# Side-chain swaps in a nanobody against Oscillibacter TdcF

The helical site on the TdcF protein of Oscillibacter posed a mixed chemical problem. Arginines and glutamates lay among small nonpolar residues, so a binder had to accommodate both charges while covering the hydrocarbon between them. All structures and binding outcomes reported here were computer predictions, not measurements.

Target sequence: MKSAWSTPSAPRPSSWIAQVSKSDALGAAWVSGLISQEAGGEVITGTSVAEQTRLILENLKNIVEDMGLTMEHIIKTNIFMRDLKDFNEMDAVYRRYFNSENPPARQCVEAGVWGGLDVEISAVVVLR

Starting nanobody: EVQLVESGGGLVQAGGSLRLSCVASGISLSDSLMAWYRQPPGNERDWVATIDEEEGYYADSVKGRFTVSRDNAKNTLYLQMNSLEPEDTATYYCWDFEEVIWGQGTLVTVSS

Structure prediction before any mutation:
């Protein structure tokens, strides 16, 4: 039915938030928002938007691969940026993680990001 | 050991041009995502341009004036800076996506 899932290969949120929430009935999983954070929990500040995006997407990759999937199973990304003037910097990095032939749906908006950081990304993954 | 070394900075008058170089050793620049950043005096580091394969991406403030390119035979990344303005005064750094490393920087000073 619905179940929480997590891996130590990526940051794990507090006890009230699942790293991943799976629905067998929908055949999909929702990945919580990732910020610039090491798998062990350390928030990495003082880095560029490109560096934050890289760390976030490496963590997302570790999550989907530990689920037995690939980045091609991601059907939706939600991107939150402190300042959209930095969009092109983020996008240049983002494009290295996805395929232009079958990319996920994407939403990118300006918003405050937890921890005073510049980028946060969440995702939806298909389980098959 | 992977290293990035920037050069080509100096003093130039407004409206002038400079070409910066970033020489890589211990890593091949072929097909690598590389970027230029700059740090104005007393300010945070700003993104300037990224090159992915042959495609360049630019910050709005430099679009049309700056061109990023590379010479794979020389393992060198370039930043051609035209129509320089005093606001372009900064230390310029190159950055490599794969190794997540920075060069030591080259200072560009644009006088009015």
């Amino acid at each position: 039915m619905k179940s929480a899932w997590s891996t130590p290969s990526a940051p794990r949120p507090s006890s009230w938030i699942a790293q991943v929430s799976k629905s067998d009935a929908l055949g999909a999983a929702w990945v919580s928002g990732l910020i610039s954070q090491e798998a062990g929990g350390e928030v990495i500040t003082g880095t560029s938007v490109a560096e934050q995006t890289r760390l976030i997407l490496e963590n997302l990759k570790n999550i989907v691969e530990d689920m037995g999937l690939t980045m091609e199973h991601i059907i939706k990304t939600n991107i939150f940026m402190r300042d959209l003037k930095d969009f092109n910097e983020m996008d240049a990095v983002y494009r290295r993680y996805f395929n232009s032939e079958n990319p996920p749906a994407r939403q990118c908006v300006e918003a405050g990001v937890w921890g005073g950081l510049d980028v946060e990304i969440s995702a939806v993954v298909v389980l098959r | 050991e992977v290293q990035l070394v920037e050069s080509g900075g100096g003093l130039v008058q407004a409206g002038g041009s400079l070409r910066l170089s970033c020489v890589a050793s211990g890593i091949s620049l072929s097909d690598s995502l590389m970027a230029w950043y700059r740090q104005p005096p007393g300010n945070e580091r700003d993104w300037v341009a990224t090159i992915d394969e042959e495609e360049g991406y630019y910050a709005d403030s430099v679009k049309g004036r700056f061109t990023v390119s590379r010479d794979n035979a020389k393992n060198t990344l370039y930043l051609q800076m035209n129509s320089l303005e005093p606001e372009d005064t900064a230390t310029y750094y190159c950055w490599d996506f794969e190794e997540v490393i920075w060069g030591q920087g080259t200072l560009v000073t644009v006088s009015s």

Residues were numbered sequentially along each chain, not by an antibody scheme. Every swap was made in the nanobody and compared with the baseline, the best design up to that step.

## Step 1: p.Phe97Asn

Predicted affinity for the p.Phe97Asn variant went down. In CDR3, Phe97 had rested against target Arg54, Arg96 and Tyr97, with a backbone hydrogen bond to Arg54. The variant could not be placed reliably, perhaps because a short amide covered this patch poorly.

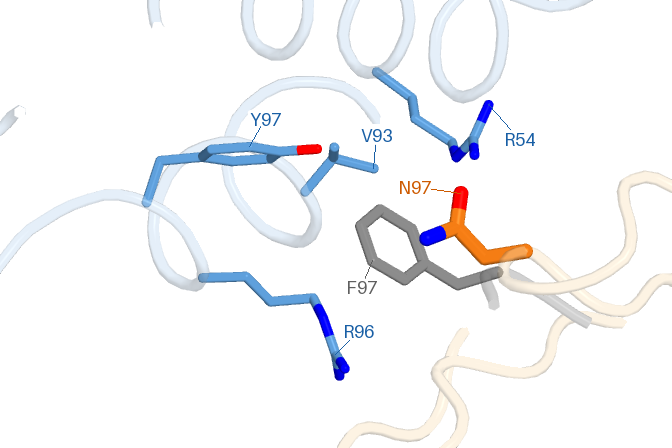
The p.Phe97Asn swap near target Arg54, Val93, Arg96 and Tyr97, with the old side chain gray, the new one orange and target residues blue. Dashes in these pictures mark polar contacts in a single prediction; only those that persist from model to model count as bonds in the text.

## Step 2: p.Asp52Asn/p.Val100Thr

The p.Asp52Asn/p.Val100Thr pair was a probable impairment. Asp52 in CDR2 had formed a salt bridge with target Arg96, and Val100 in CDR3 had touched target Arg54. No dependable binding geometry emerged, and the effects of removing a charge and adding a hydroxyl could not be separated.

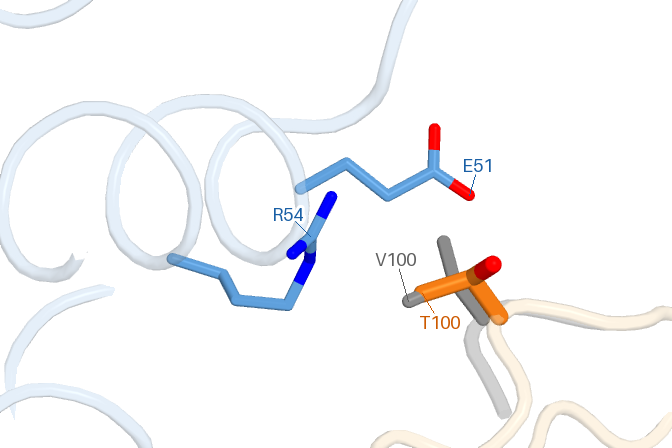
The p.Val100Thr swap near target Glu51 and Arg54.

## Step 3: p.Ser32Ala

With p.Ser32Ala, predicted affinity diminished versus the baseline. Ser32 in CDR1 had only grazed target Arg96, so its contacts did not explain the decline or the variant's uncertain placement.

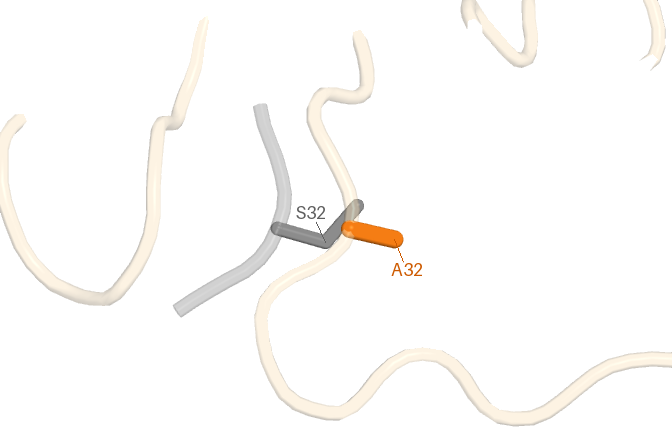
The p.Ser32Ala swap, with no target residue close enough to be drawn.

## Step 4: p.Phe97Leu

Predicted affinity for p.Phe97Leu stayed about the same, and the baseline was kept. Leucine still met target Arg54 but lost the backbone hydrogen bond and the contacts with target Arg96 and Tyr97. Both it and binder Leu33 gained target Val93, while binder Val100 left Arg54. Nonpolar bulk apparently sufficed without a ring.

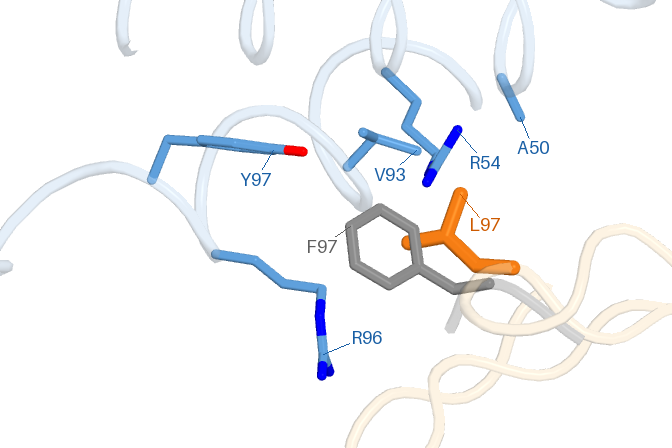
The p.Phe97Leu swap near target Ala50, Arg54, Val93, Arg96 and Tyr97.

## Step 5: p.Trp95Phe

The p.Trp95Phe swap probably impaired binding. Trp95 in CDR3 had lain across target Ala50 and Glu51, whereas the phenylalanine variant had no well-defined position. The smaller ring may have covered too little of that helix.

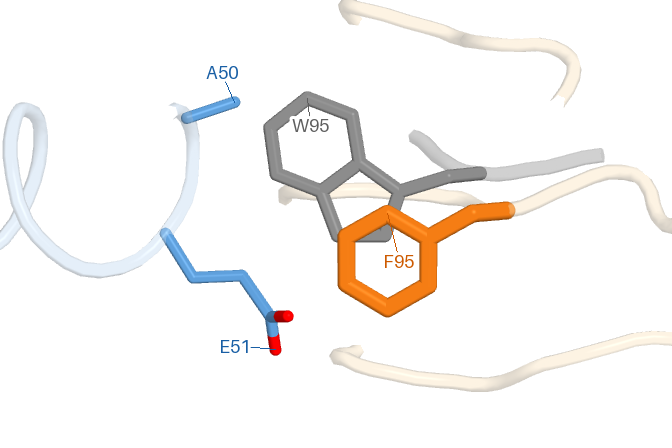
The p.Trp95Phe swap near target Ala50 and Glu51.

## Step 6: p.Asp52Trp

For p.Asp52Trp, modelled affinity fell below the baseline. A bulky indole replaced the small acid paired with target Arg96, and the complex became uncertain. Crowding was a plausible cause.

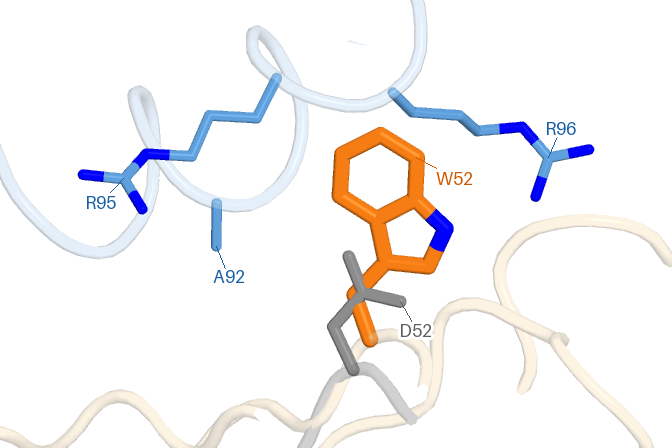
The p.Asp52Trp swap near target Ala92, Arg95 and Arg96.

## Step 7: p.Glu98Asp

Predicted affinity for p.Glu98Asp went up, and this variant became the baseline. Glu98 in CDR3 had formed a salt bridge with target Arg96, but the shorter aspartate only brushed Arg96 and Arg54. The contacts did not explain the gain, although a negative charge remained near both arginines.

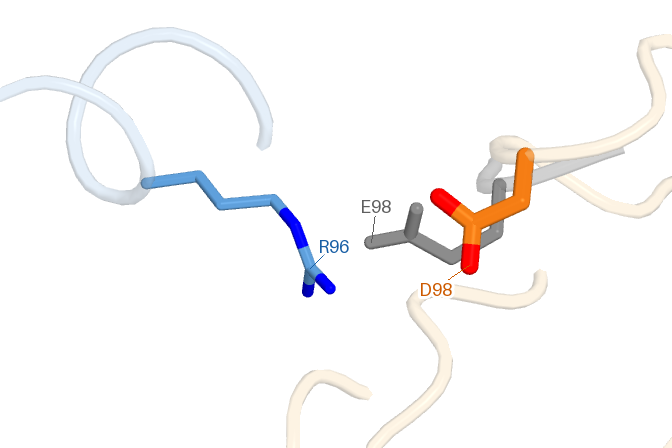
The p.Glu98Asp swap near target Arg96.

## Step 8: p.Tyr57Trp/p.Val100Trp

The p.Tyr57Trp/p.Val100Trp pair was a probable large impairment. Tyr57 in CDR2 had sat against target Ala92 and Arg95, and Val100 against target Arg54. The variant found no convincing arrangement, possibly because one or both indoles were too large.

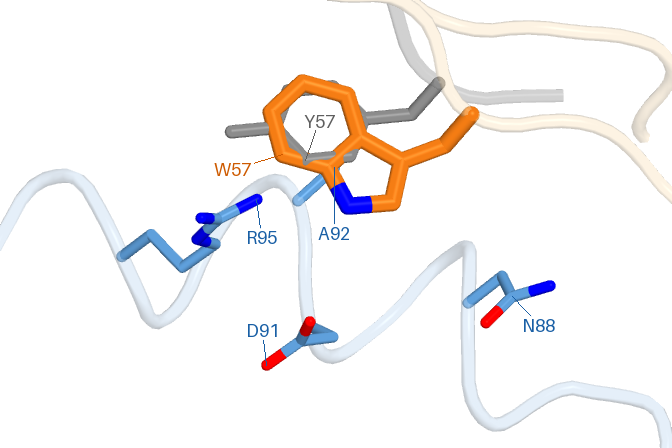
The p.Tyr57Trp swap near target Asn88, Asp91, Ala92 and Arg95.

## Step 9: p.Asp52Glu/p.Phe97Tyr/p.Asp98Tyr

With p.Asp52Glu/p.Phe97Tyr/p.Asp98Tyr, computed affinity dropped far below the baseline. All three original residues had bordered target Arg96, and the variant's placement was unreliable. Each swap added bulk and one removed an acid, but none could be blamed individually.

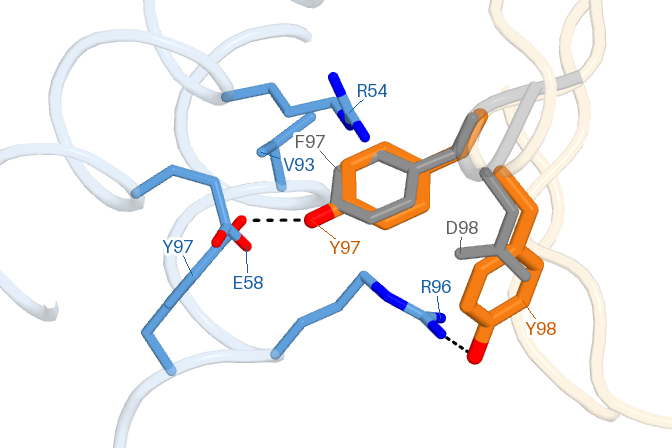
The p.Phe97Tyr/p.Asp98Tyr swaps near target Arg54, Glu58, Val93, Arg96 and Tyr97.

## Step 10: p.Tyr57Phe

Predicted affinity for p.Tyr57Phe rose, and the swap was carried forward. The ring kept its contacts with target Ala92 and Arg95. Tyrosine's hydrogen bond to Arg95, seen in the starting design, was already absent from the baseline, so removing the hydroxyl may have avoided the cost of desolvating an unpaired polar group.

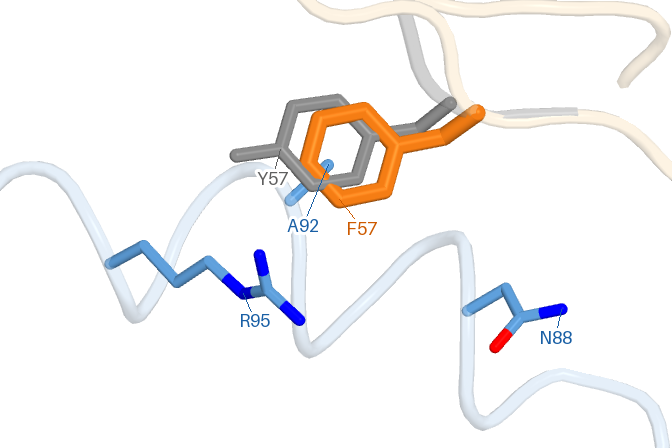
The p.Tyr57Phe swap near target Asn88, Ala92 and Arg95.

## Step 11: p.Asp52Met

The p.Asp52Met swap probably impaired binding severely. Aspartate had both touched target Arg96 and paired with its charge, while the methionine variant could not be positioned with confidence. As with tryptophan, a larger, nonpolar side chain seemed ill suited here.

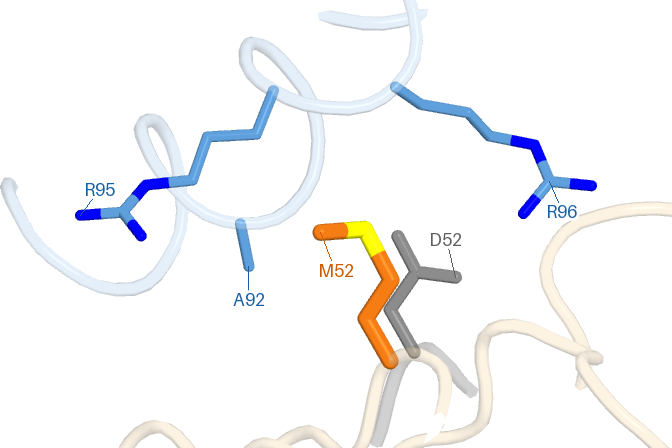
The p.Asp52Met swap near target Ala92, Arg95 and Arg96.

## Step 12: p.Asp52His/p.Phe97Tyr/p.Val100Asp

For p.Asp52His/p.Phe97Tyr/p.Val100Asp, expected affinity was greatly diminished. In the baseline, Asp52 had paired with target Arg96, Val100 had met target Arg54, and Phe97 had spanned both arginines plus target Val93 and Tyr97. No trustworthy complex resulted. As in step 9, a larger residue 52 accompanied tyrosine at binder position 97, leaving the cause unresolved.

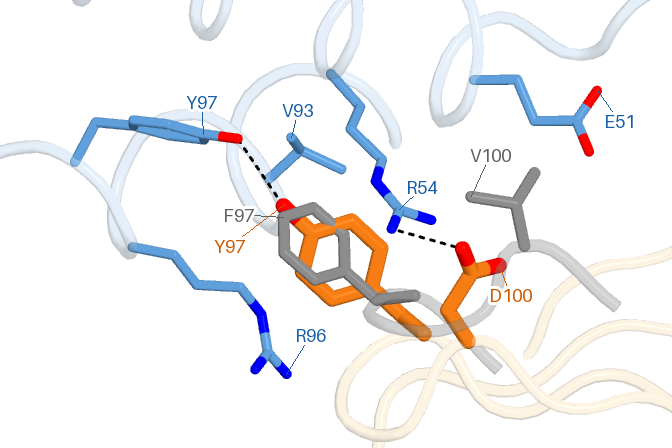
The p.Phe97Tyr/p.Val100Asp swaps near target Glu51, Arg54, Val93, Arg96 and Tyr97.

## Step 13: p.Phe97Met/p.Val100Glu

Predicted affinity for p.Phe97Met/p.Val100Glu went up, and both swaps entered the baseline. Methionine kept target Arg54, Val93 and Arg96, giving up target Tyr97 and the backbone hydrogen bond. Glu100 preserved the contact with Arg54 and added a salt bridge to it. Elsewhere, binder Asp98 formed a salt bridge with Arg96, and binder Trp102 settled against target Glu51. Better charge pairing around a flexible nonpolar residue may have helped, though neither swap was tested alone.

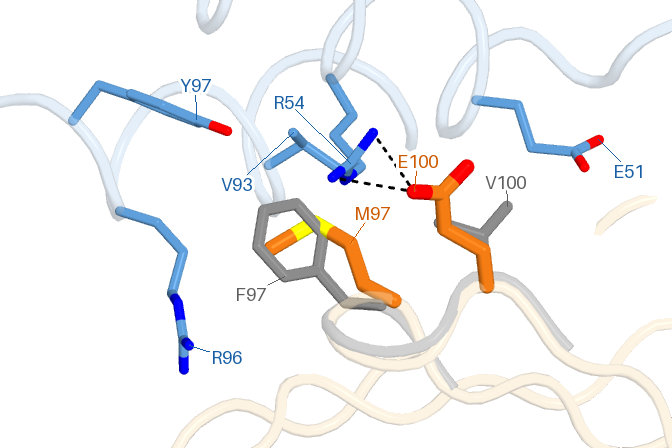
The p.Phe97Met/p.Val100Glu swaps near target Glu51, Arg54, Val93, Arg96 and Tyr97.

## Step 14: p.Ser32Asn/p.Asp52Asn/p.Met97Leu

The p.Ser32Asn/p.Asp52Asn/p.Met97Leu combination was a probable large impairment. Asn32 made no lasting contact. Asn52 stayed beside target Arg96 but exchanged the salt bridge for a hydrogen bond to the backbone of target Ala92. Leu97 kept target Arg54 and Val93 but traded Arg96 for Glu51. Binder Asp31 also lost a backbone hydrogen bond to Arg96, and binder Trp102 no longer lay against Glu51. A general loosening around Arg96 may have been responsible.

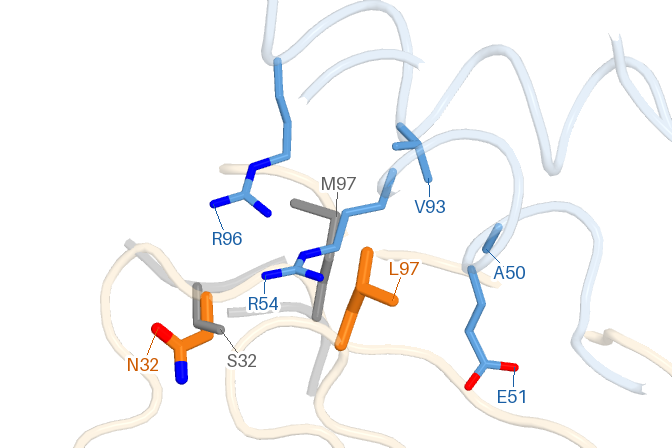
The p.Ser32Asn/p.Met97Leu swaps near target Ala50, Glu51, Arg54, Val93 and Arg96.

## Step 15: p.Ser32Asp/p.Asp52Asn/p.Gly56Thr

With p.Ser32Asp/p.Asp52Asn/p.Gly56Thr, predicted affinity improved over the baseline, and all three swaps were kept. Asp32, like serine, only skimmed target Arg96, and position 56 in CDR2 had no steady contact before or after. Asn52 touched Arg96 without a salt bridge, and binder Asp31 lost its backbone hydrogen bond to that arginine. These contacts did not account for the gain. The new acid at position 32 might have compensated at a distance for the one removed.

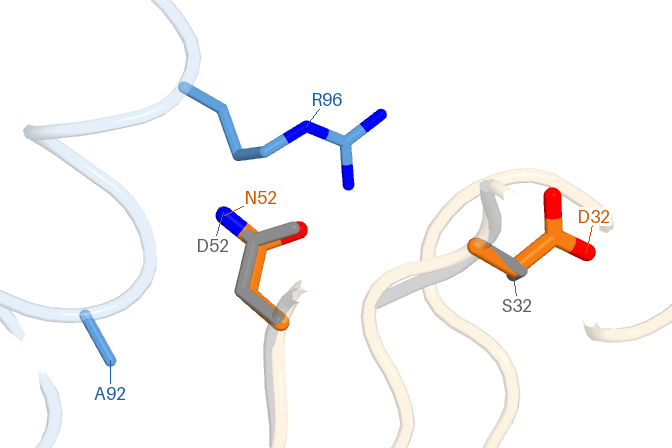
The p.Ser32Asp/p.Asp52Asn swaps near target Ala92 and Arg96.

## Step 16: p.Trp95Asp/p.Asp98Ser

Predicted affinity for p.Trp95Asp/p.Asp98Ser went down sharply. Binder Trp95 had covered target Ala50 and Glu51, and Asp98 had paired with target Arg96. The variant had no reliable docking position. Losing the indole, placing an acid near Glu51 and removing the salt bridge could each have contributed.

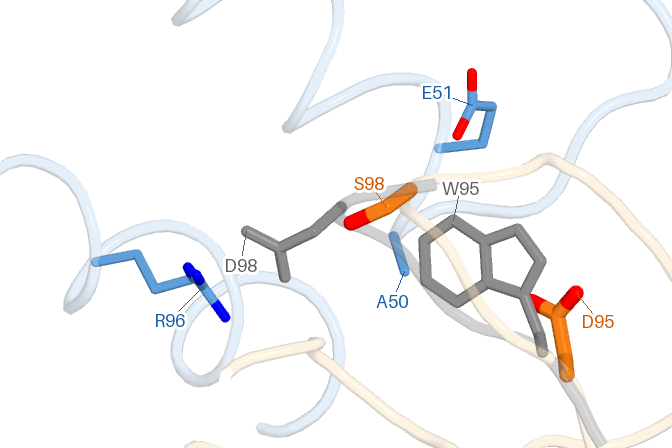
The p.Trp95Asp/p.Asp98Ser swaps near target Ala50, Glu51 and Arg96.

## Final design

The best design came from step 15 and carried p.Ser32Asp/p.Asp52Asn/p.Gly56Thr/p.Tyr57Phe/p.Phe97Met/p.Glu98Asp/p.Val100Glu. It was predicted to bind far better than the starting nanobody, through a confidently modelled interface.

Final sequence: EVQLVESGGGLVQAGGSLRLSCVASGISLSDDLMAWYRQPPGNERDWVATINEEETFYADSVKGRFTVSRDNAKNTLYLQMNSLEPEDTATYYCWDMDEEIWGQGTLVTVSS

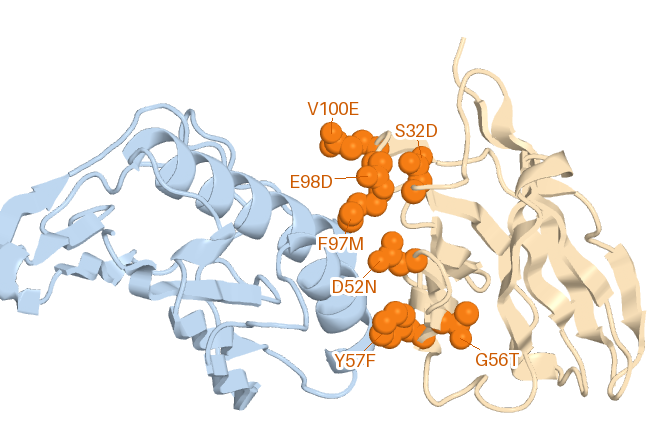
The final complex, with the target pale blue, the binder pale orange and side chains that differ from the start shown as orange spheres.

## What the predictions favored at this site

The predictions favored nonpolar contacts flanked by acids facing the target's arginines. Binder Glu100, Asp98 and Glu55 paired with target Arg54, Arg96 and Arg95, respectively. Binder position 97 suited a sizeable nonpolar residue near target Val93, with methionine in the best design. Tryptophan was preferred at binder position 95, over target Ala50 and Glu51, and phenylalanine at 57, against target Ala92 and Arg95. Position 52 favored a small polar residue, either aspartate or, in the company of Asp32 and Thr56, asparagine.

Several binder contacts were never varied. In the framework, Tyr37 hydrogen-bonded to target Ser48 and Glu89, Trp47 met target Asn88 and Glu89, and Trp102 hydrogen-bonded to target Glu51. In the loops, Leu33 lay against target Val93 and Arg96, and Thr50 against target Ala92.

The predictions argued against bulk at binder position 52, a smaller residue at 95, asparagine at 97 and alanine at 32. Tyrosine at 97 and tryptophan at 57 or 100 also warranted caution, although they were tested only in combinations.